Designing a nanobody against a bacterial glyoxalase-like domain protein

Target sequence: MIRLDHIGFVTKDIESLAGVFKALGISDITEPIENPSQKVAASFANVGDKEDVYVEILEPTRDDSPISKFLEKQGGGLHHLCFEVDNIEKTSEDLVAKGFKMIVPPEDCGAYDKNLKRDCSGITKIAFFIAADRFLVELIEKGR

Starting binder, numbered sequentially along its chain: EVQLVESGGGLVQAGGSLRLSCVASGITIADSTLAWYRQPPGNERDWVATINSDKTYLADSVKGRFTVSRDNAKNTLYLQMNSLEPEDTATYYCWDFDEDIWGQGTLVTVSS

Modelled complex:
Amino acid sequence: MIRLDHIGFVTKDIESLAGVFKALGISDITEPIENPSQKVAASFANVGDKEDVYVEILEPTRDDSPISKFLEKQGGGLHHLCFEVDNIEKTSEDLVAKGFKMIVPPEDCGAYDKNLKRDCSGITKIAFFIAADRFLVELIEKGR
Amino acid sequence: EVQLVESGGGLVQAGGSLRLSCVASGITIADSTLAWYRQPPGNERDWVATINSDKTYLADSVKGRFTVSRDNAKNTLYLQMNSLEPEDTATYYCWDFDEDIWGQGTLVTVSS
Repeated sequence: MIRLDHIGFVTKDIESLAGVFKALGISDITEPIENPSQKVAASFANVGDKEDVYVEILEPTRDDSPISKFLEKQGGGLHHLCFEVDNIEKTSEDLVAKGFKMIVPPEDCGAYDKNLKRDCSGITKIAFFIAADRFLVELIEKGR
Repeated sequence: EVQLVESGGGLVQAGGSLRLSCVASGITIADSTLAWYRQPPGNERDWVATINSDKTYLADSVKGRFTVSRDNAKNTLYLQMNSLEPEDTATYYCWDFDEDIWGQGTLVTVSS
């Protein structure tokens, strides 16, 4: 099974962008939480209601953040789509076989669980790939 | 003009070591996402390693043997290859994700 989990949106100021979602009537927005290892801070705005589809609002916390160049070149904006998958290792192998370029192999990502306050014993994993037209794809396998 | 230039390839016996360099010009690698790929003879390019911020990632086939790093003062990406095996024979390329630029490659030949 595959579903859209979140859309990554890069900004200079999380609070300003969160304010836009609040003005649209979206109140389920997490507090900004830093991920020191990725040098970003993130808030998640639930735009999918009961389906729990989010906009991940990302701000760099350092000049050498992985998203800083995107911010400099594009001024901010839509950065990636993240799809939830049942088996991230298998899906990653399939994407590589179909010509996707791997950037980040499946790795543990506790920051997602922390930001969304998920009560799970399993470890959430993510991976990043780029496809044609620089379409940046994230995969997530949620810990249970 | 943005350029990536690999060097350090050569012939080495199995069990040996090599250090590959990728010197960048026209960009600053300190805040870049950079990767090493390799193309074995007659095959497609395979992902080897990524450095993204202070985090490094390695393909399973090279974990424990290879290390990726960068020297921001020299604007250079490195791949340290230890315990080389004949299966590591390939042309090694560096790649900058942000600029989508490849180097010309450097050939590594590991003899048994």

All structures and binding outcomes here are computed predictions, not laboratory measurements.

Q: Round 1 changes the binder's S to G at position 53 (CDR2), F to P at 97 and D to L at 100 (both CDR3). S53 hydrogen-bonds to target K39, F97 lies against target I103, I130 and L136, and D100 pairs with target K101 and R134. Tighter or looser binding?

A: Neither, really, in the prediction, so the start remains the running best. G53 only grazes target P66, P97 keeps just I103, and L100 rests on R134 without a salt bridge. New contacts elsewhere, including binder D96 with target K69, may compensate.

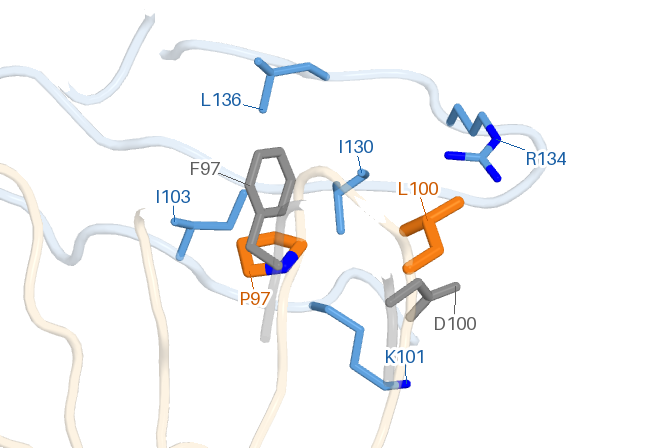
F to P at 97 and D to L at 100, with old side chains gray, new ones orange, and target K101, I103, I130, R134 and L136 blue. Each close-up shows one of several predicted models, with close polar atoms joined by dashes; the text goes by what most predictions agree on, which may be fewer bonds.

Q: Binder D31 in CDR1 forms a salt bridge with target K69 but sits near target E72. What is your verdict on D to S at position 31?

A: Favourable; predicted binding goes up, and this becomes the running best. S31 settles against target D64. Removing a negative charge from this partly acidic neighbourhood probably outweighs the lost bridge.

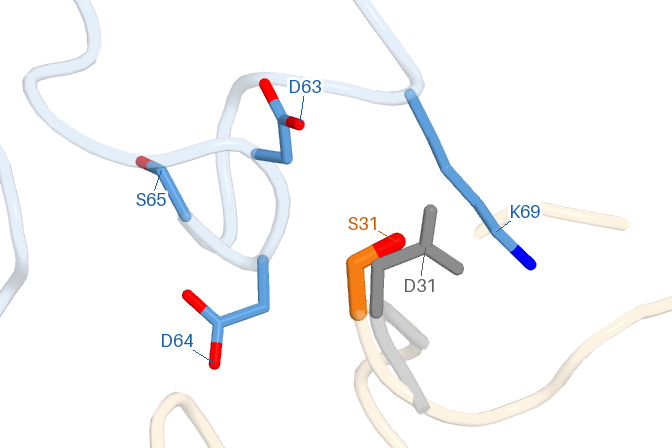
D to S at 31, beside target D63, D64, S65 and K69.

Q: S31 touches target D64, while F97 covers the target's hydrophobic patch and hydrogen-bonds through its backbone to R134. Are S to T at position 31 and F to W at 97 tolerated together?

A: No, predicted affinity falls sharply. T31 makes only glancing contacts. W97 still covers the patch, but both it and binder D100 lose target R134. The larger ring may fit poorly, though either replacement could be responsible.

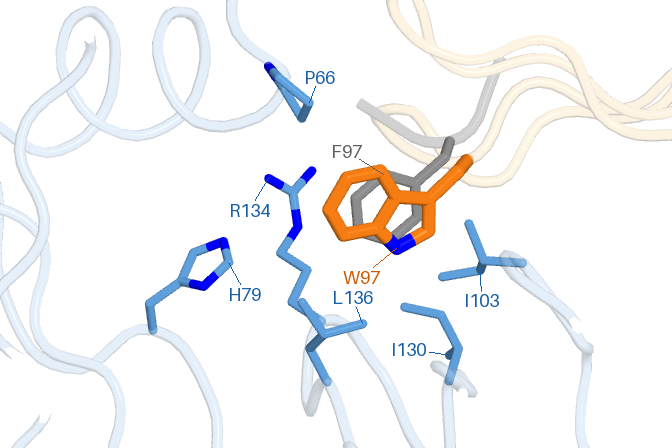
F to W at 97, among target I103, I130, R134 and L136.

Q: In the running best, S53 touches target P66 and hydrogen-bonds to the backbone of target S37. With S to Y at position 53, would the binder hold more firmly?

A: No, less firmly, in the model. Y53 gives up both contacts and lies against target D64, which binder S31 no longer touches. The site seems too small for an aromatic ring.

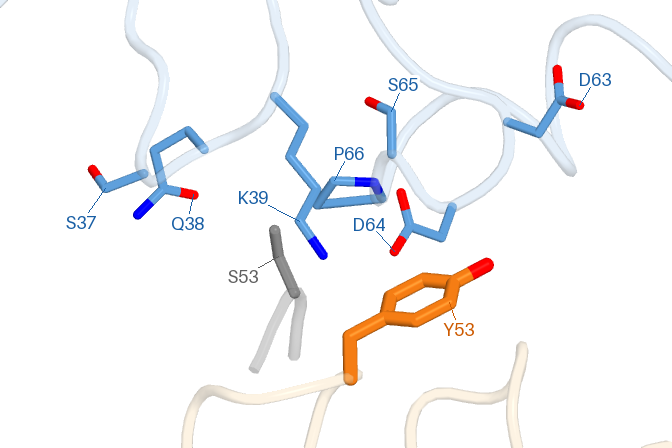
S to Y at 53, near target S37, D64 and P66.

Q: S to Y at position 53 now comes with D to N at 98 in CDR3. S53 meets target S37 and P66, and D98 leans on target K69. Tighter or looser?

A: Much looser, as predicted. Y53 hardly reaches the target. N98 makes a backbone hydrogen bond to target R134, but binder D100 loses its bridge there. Since Y53 alone costs less, N98 probably adds to the harm.

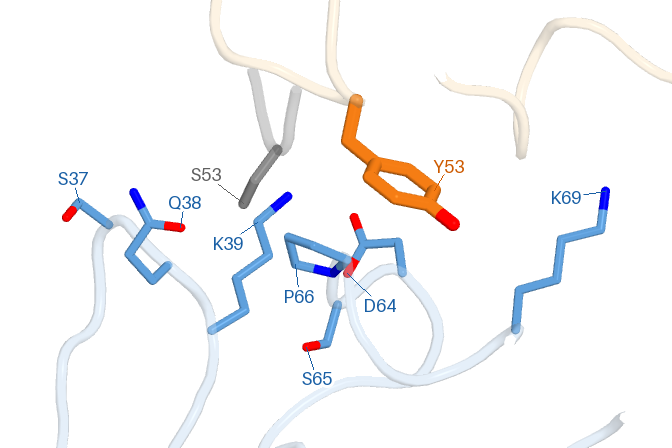
S to Y at 53, near target S37, D64, S65 and P66.

Q: In CDR2, S53 meets target S37 and P66, and K55 pairs with target E107. How would you judge S to A at position 53 with K to R at 55?

A: Neutral; predicted binding is flat, and the running best stands. A53 nestles against target Q38, K39 and P66, while R55 keeps the bridge and touches S37. The serine hydroxyl appears dispensable.

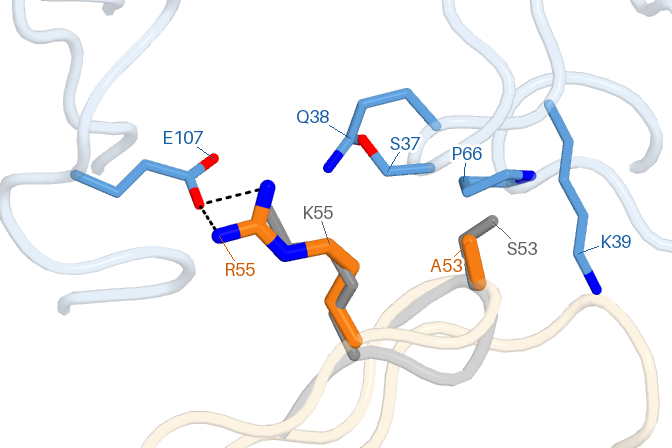
S to A at 53 and K to R at 55, with target S37, Q38, K39, P66 and E107.

Q: Binder N52 touches target P66, and CDR3's E99 and D100 pair with target K73 and R134 respectively. Does affinity survive N to F at position 52, E to T at 99 and D to E at 100?

A: No, some computed affinity is lost. F52 contacts target Q38, P66 and V104, and E100 keeps its bridge, but T99 scarcely reaches K73. That lost charge pair is a plausible cause, though no replacement is isolated.

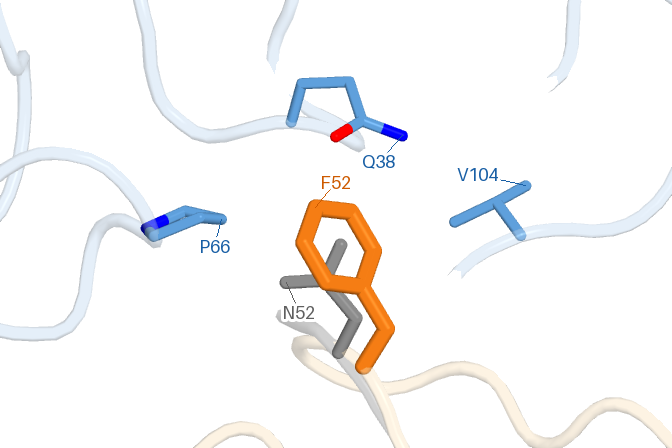
N to F at 52, with target Q38, P66 and V104.

Q: S31 touches target D64, CDR2's T50 rests on target I103 and hydrogen-bonds to its backbone, and E99 pairs with target K73. Would S to R at position 31, T to R at 50 and E to V at 99 give a firmer hold?

A: No, the predicted hold is far weaker, and the model finds no reliable binding arrangement. Arginine may be too long for threonine's close fit, and valine cannot pair with lysine, but the three effects are inseparable here.

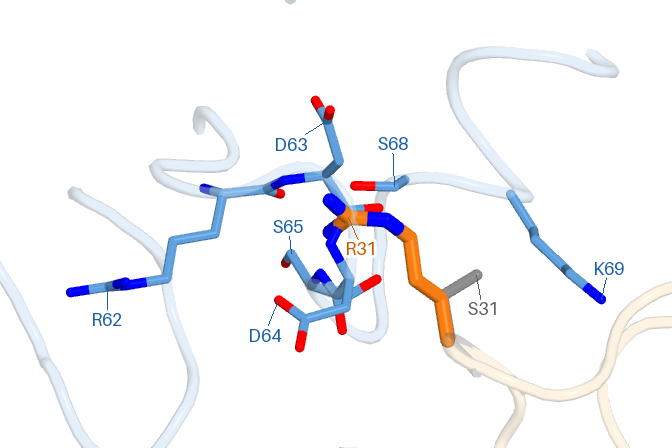
S to R at 31, laid onto the earlier design's pose near target D63, D64 and K69.

Q: In CDR1, A30 brushes target D64 and S32 hydrogen-bonds to target K69, which binder D98 also touches. Tighter or looser after A to S at position 30, S to T at 32 and D to Y at 98?

A: Far looser, the model predicts. S30 still only brushes D64, and T32 has no consistent partner. Y98 spreads across target K69, F70 and K73, yet the backbone of binder T28 loses its hydrogen bond to K69. A loosened CDR1 may cost more than the ring adds.

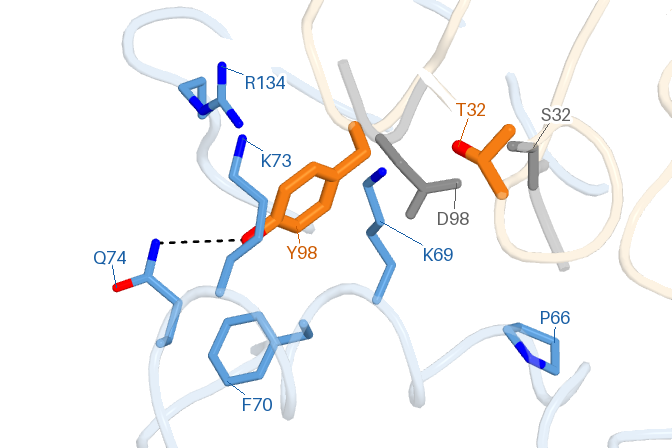
D to Y at 98 and S to T at 32, around target K69, F70, K73 and R134.

Q: S32 hydrogen-bonds to target K69, and S53 meets target S37 and P66. What verdict would you give S to D at position 32 with S to A at 53?

A: Favourable; modelled binding rises, and both enter the running best. D32 forms a salt bridge with target K69, as does binder E99, while A53 stays on P66. A53 brought no gain alongside R55, so D32 is the likelier contributor.

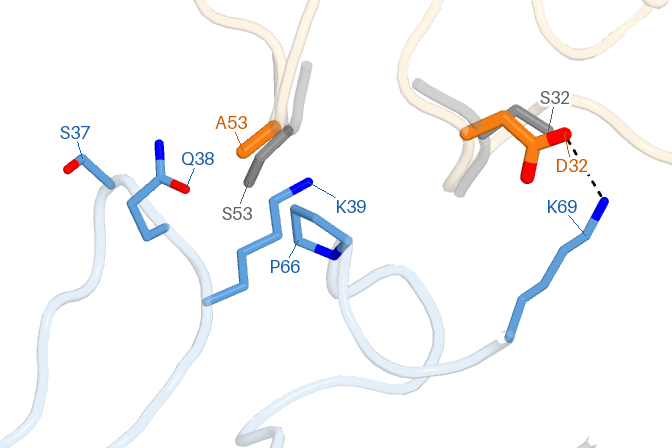
S to D at 32 and S to A at 53, with target S37, K39, P66 and K69.

Q: Y57 in CDR2 lies across target V104, P105 and E107, hydrogen-bonding to the last. Is Y to M at position 57 tolerated?

A: No, predicted affinity drops steeply, and no dependable placement of the binder emerges. Flexible methionine probably cannot replace the broad, flat ring on this surface.

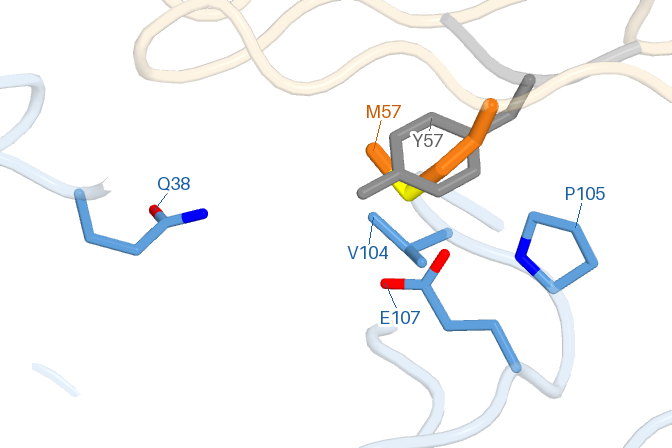
Y to M at 57, by target V104, P105 and E107.

Q: N52 hydrogen-bonds to target Q38 and touches V104, K55 pairs with target E107, and D98 now only skims the target. Would N to I at position 52, K to E at 55 and D to T at 98 strengthen the grip?

A: Yes, the predicted grip is firmer, and all three join the running best. I52 rests on target P66 and T98 on K69. E55 hydrogen-bonds to target S37, and binder D54 gains a backbone-to-backbone bond there. Better seating of CDR2 may outweigh the lost bridge, though no single replacement can take the credit.

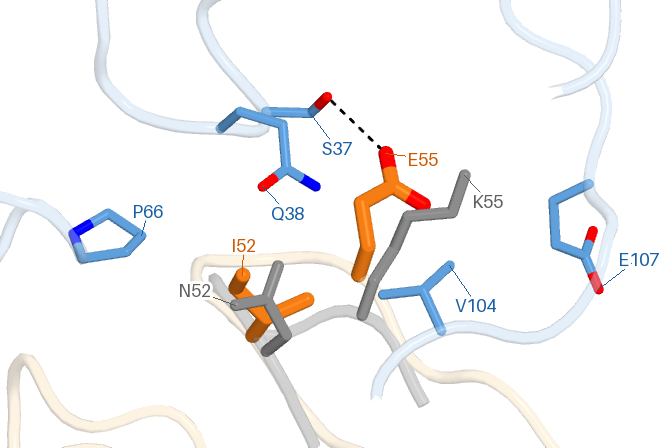
N to I at 52 and K to E at 55, with target S37, Q38, P66 and E107.

Q: F97 contacts target I103, I130, R134 and L136, with a backbone hydrogen bond to R134. Tighter or looser after F to P at position 97 alone?

A: Much looser in the prediction, and the binder shifts position. P97 retains only I103, and CDR1 loses contacts with target D64 and K69. Proline lacks both the ring's reach and a backbone NH. Its harmless showing in round 1 may reflect the different residues around it.

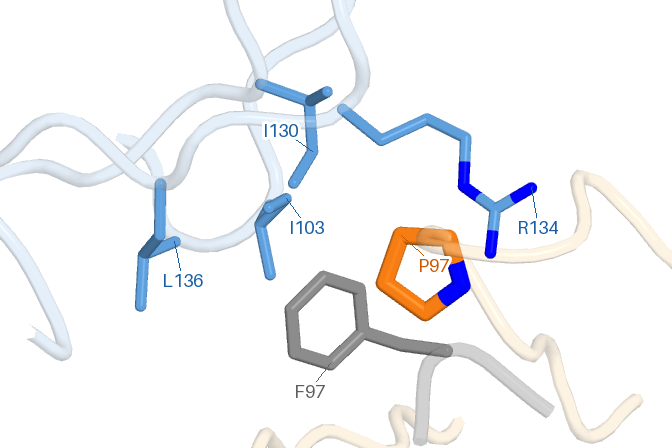
F to P at 97, with target I103, I130, R134 and L136.

Q: I52 rests on target P66, and D100 pairs with target R134. What is your verdict on I to R at position 52 with D to L at 100?

A: Unfavourable; predicted binding goes down. R52 hydrogen-bonds to target Q38 and touches P66 and F128. L100 cannot bridge to R134, and binder F97 loses that partner too. This may explain the drop, but L100 was tolerated in round 1, so R52 may share the blame.

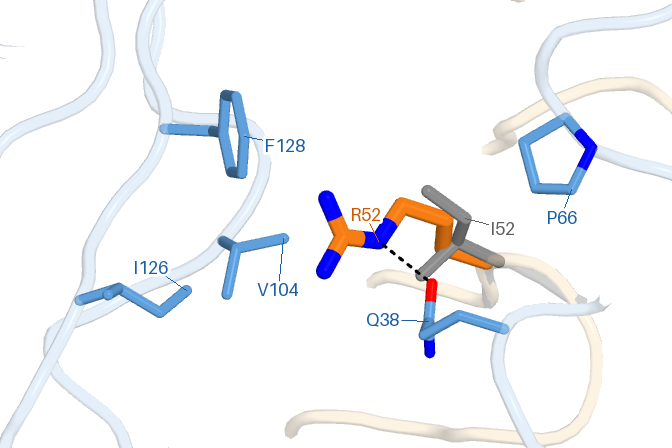
I to R at 52, among target Q38, P66 and F128.

Q: T33 in CDR1 makes only light contact with target P66 and I103. Is T to V at position 33 tolerated?

A: No, computed affinity falls a long way. V33 makes the same light contacts, so these do not explain the result. Elsewhere, binder E99 loses its bridge to target K69. Perhaps the threonine hydroxyl helps shape the binder's loops.

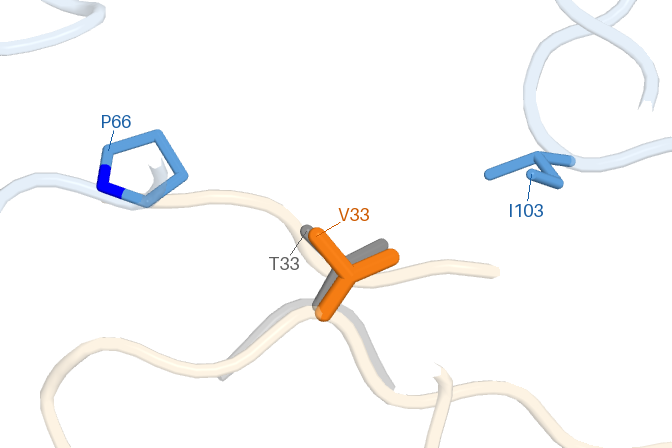
T to V at 33, near target P66 and I103.

The best design overall comes from round 12 and is predicted to bind far better than the start. It carries S31, D32, I52, A53, E55 and T98.

Final binder sequence: EVQLVESGGGLVQAGGSLRLSCVASGITIASDTLAWYRQPPGNERDWVATIIADETYLADSVKGRFTVSRDNAKNTLYLQMNSLEPEDTATYYCWDFTEDIWGQGTLVTVSS

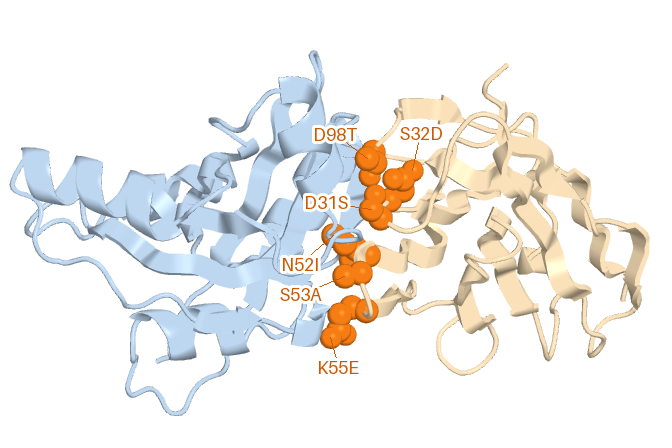
The whole final complex, with the target pale blue, the binder pale orange and side chains that differ from the start as orange spheres.

The predictions favour two aromatic anchors on the binder: F97 on target I103, I130 and L136, and Y57 across target V104, P105 and E107. Binder Y37, W47, T50 and W95 support them along the target stretch from K101 to P105. The target's basic K69, K73 and R134 suit acidic partners at binder positions 32, 99 and 100, whereas position 31, near target acids, does better with small, neutral serine.

In CDR2, the predictions favour a small side chain at 53 against target P66, and the combination of I52 and E55 with T98 in CDR3. They argue against bulk at 53, valine in place of T33 and the loss of either aromatic anchor. Designs that give up the charge pair between binder E99 and target K73 also fare poorly in the model, though always with other replacements present.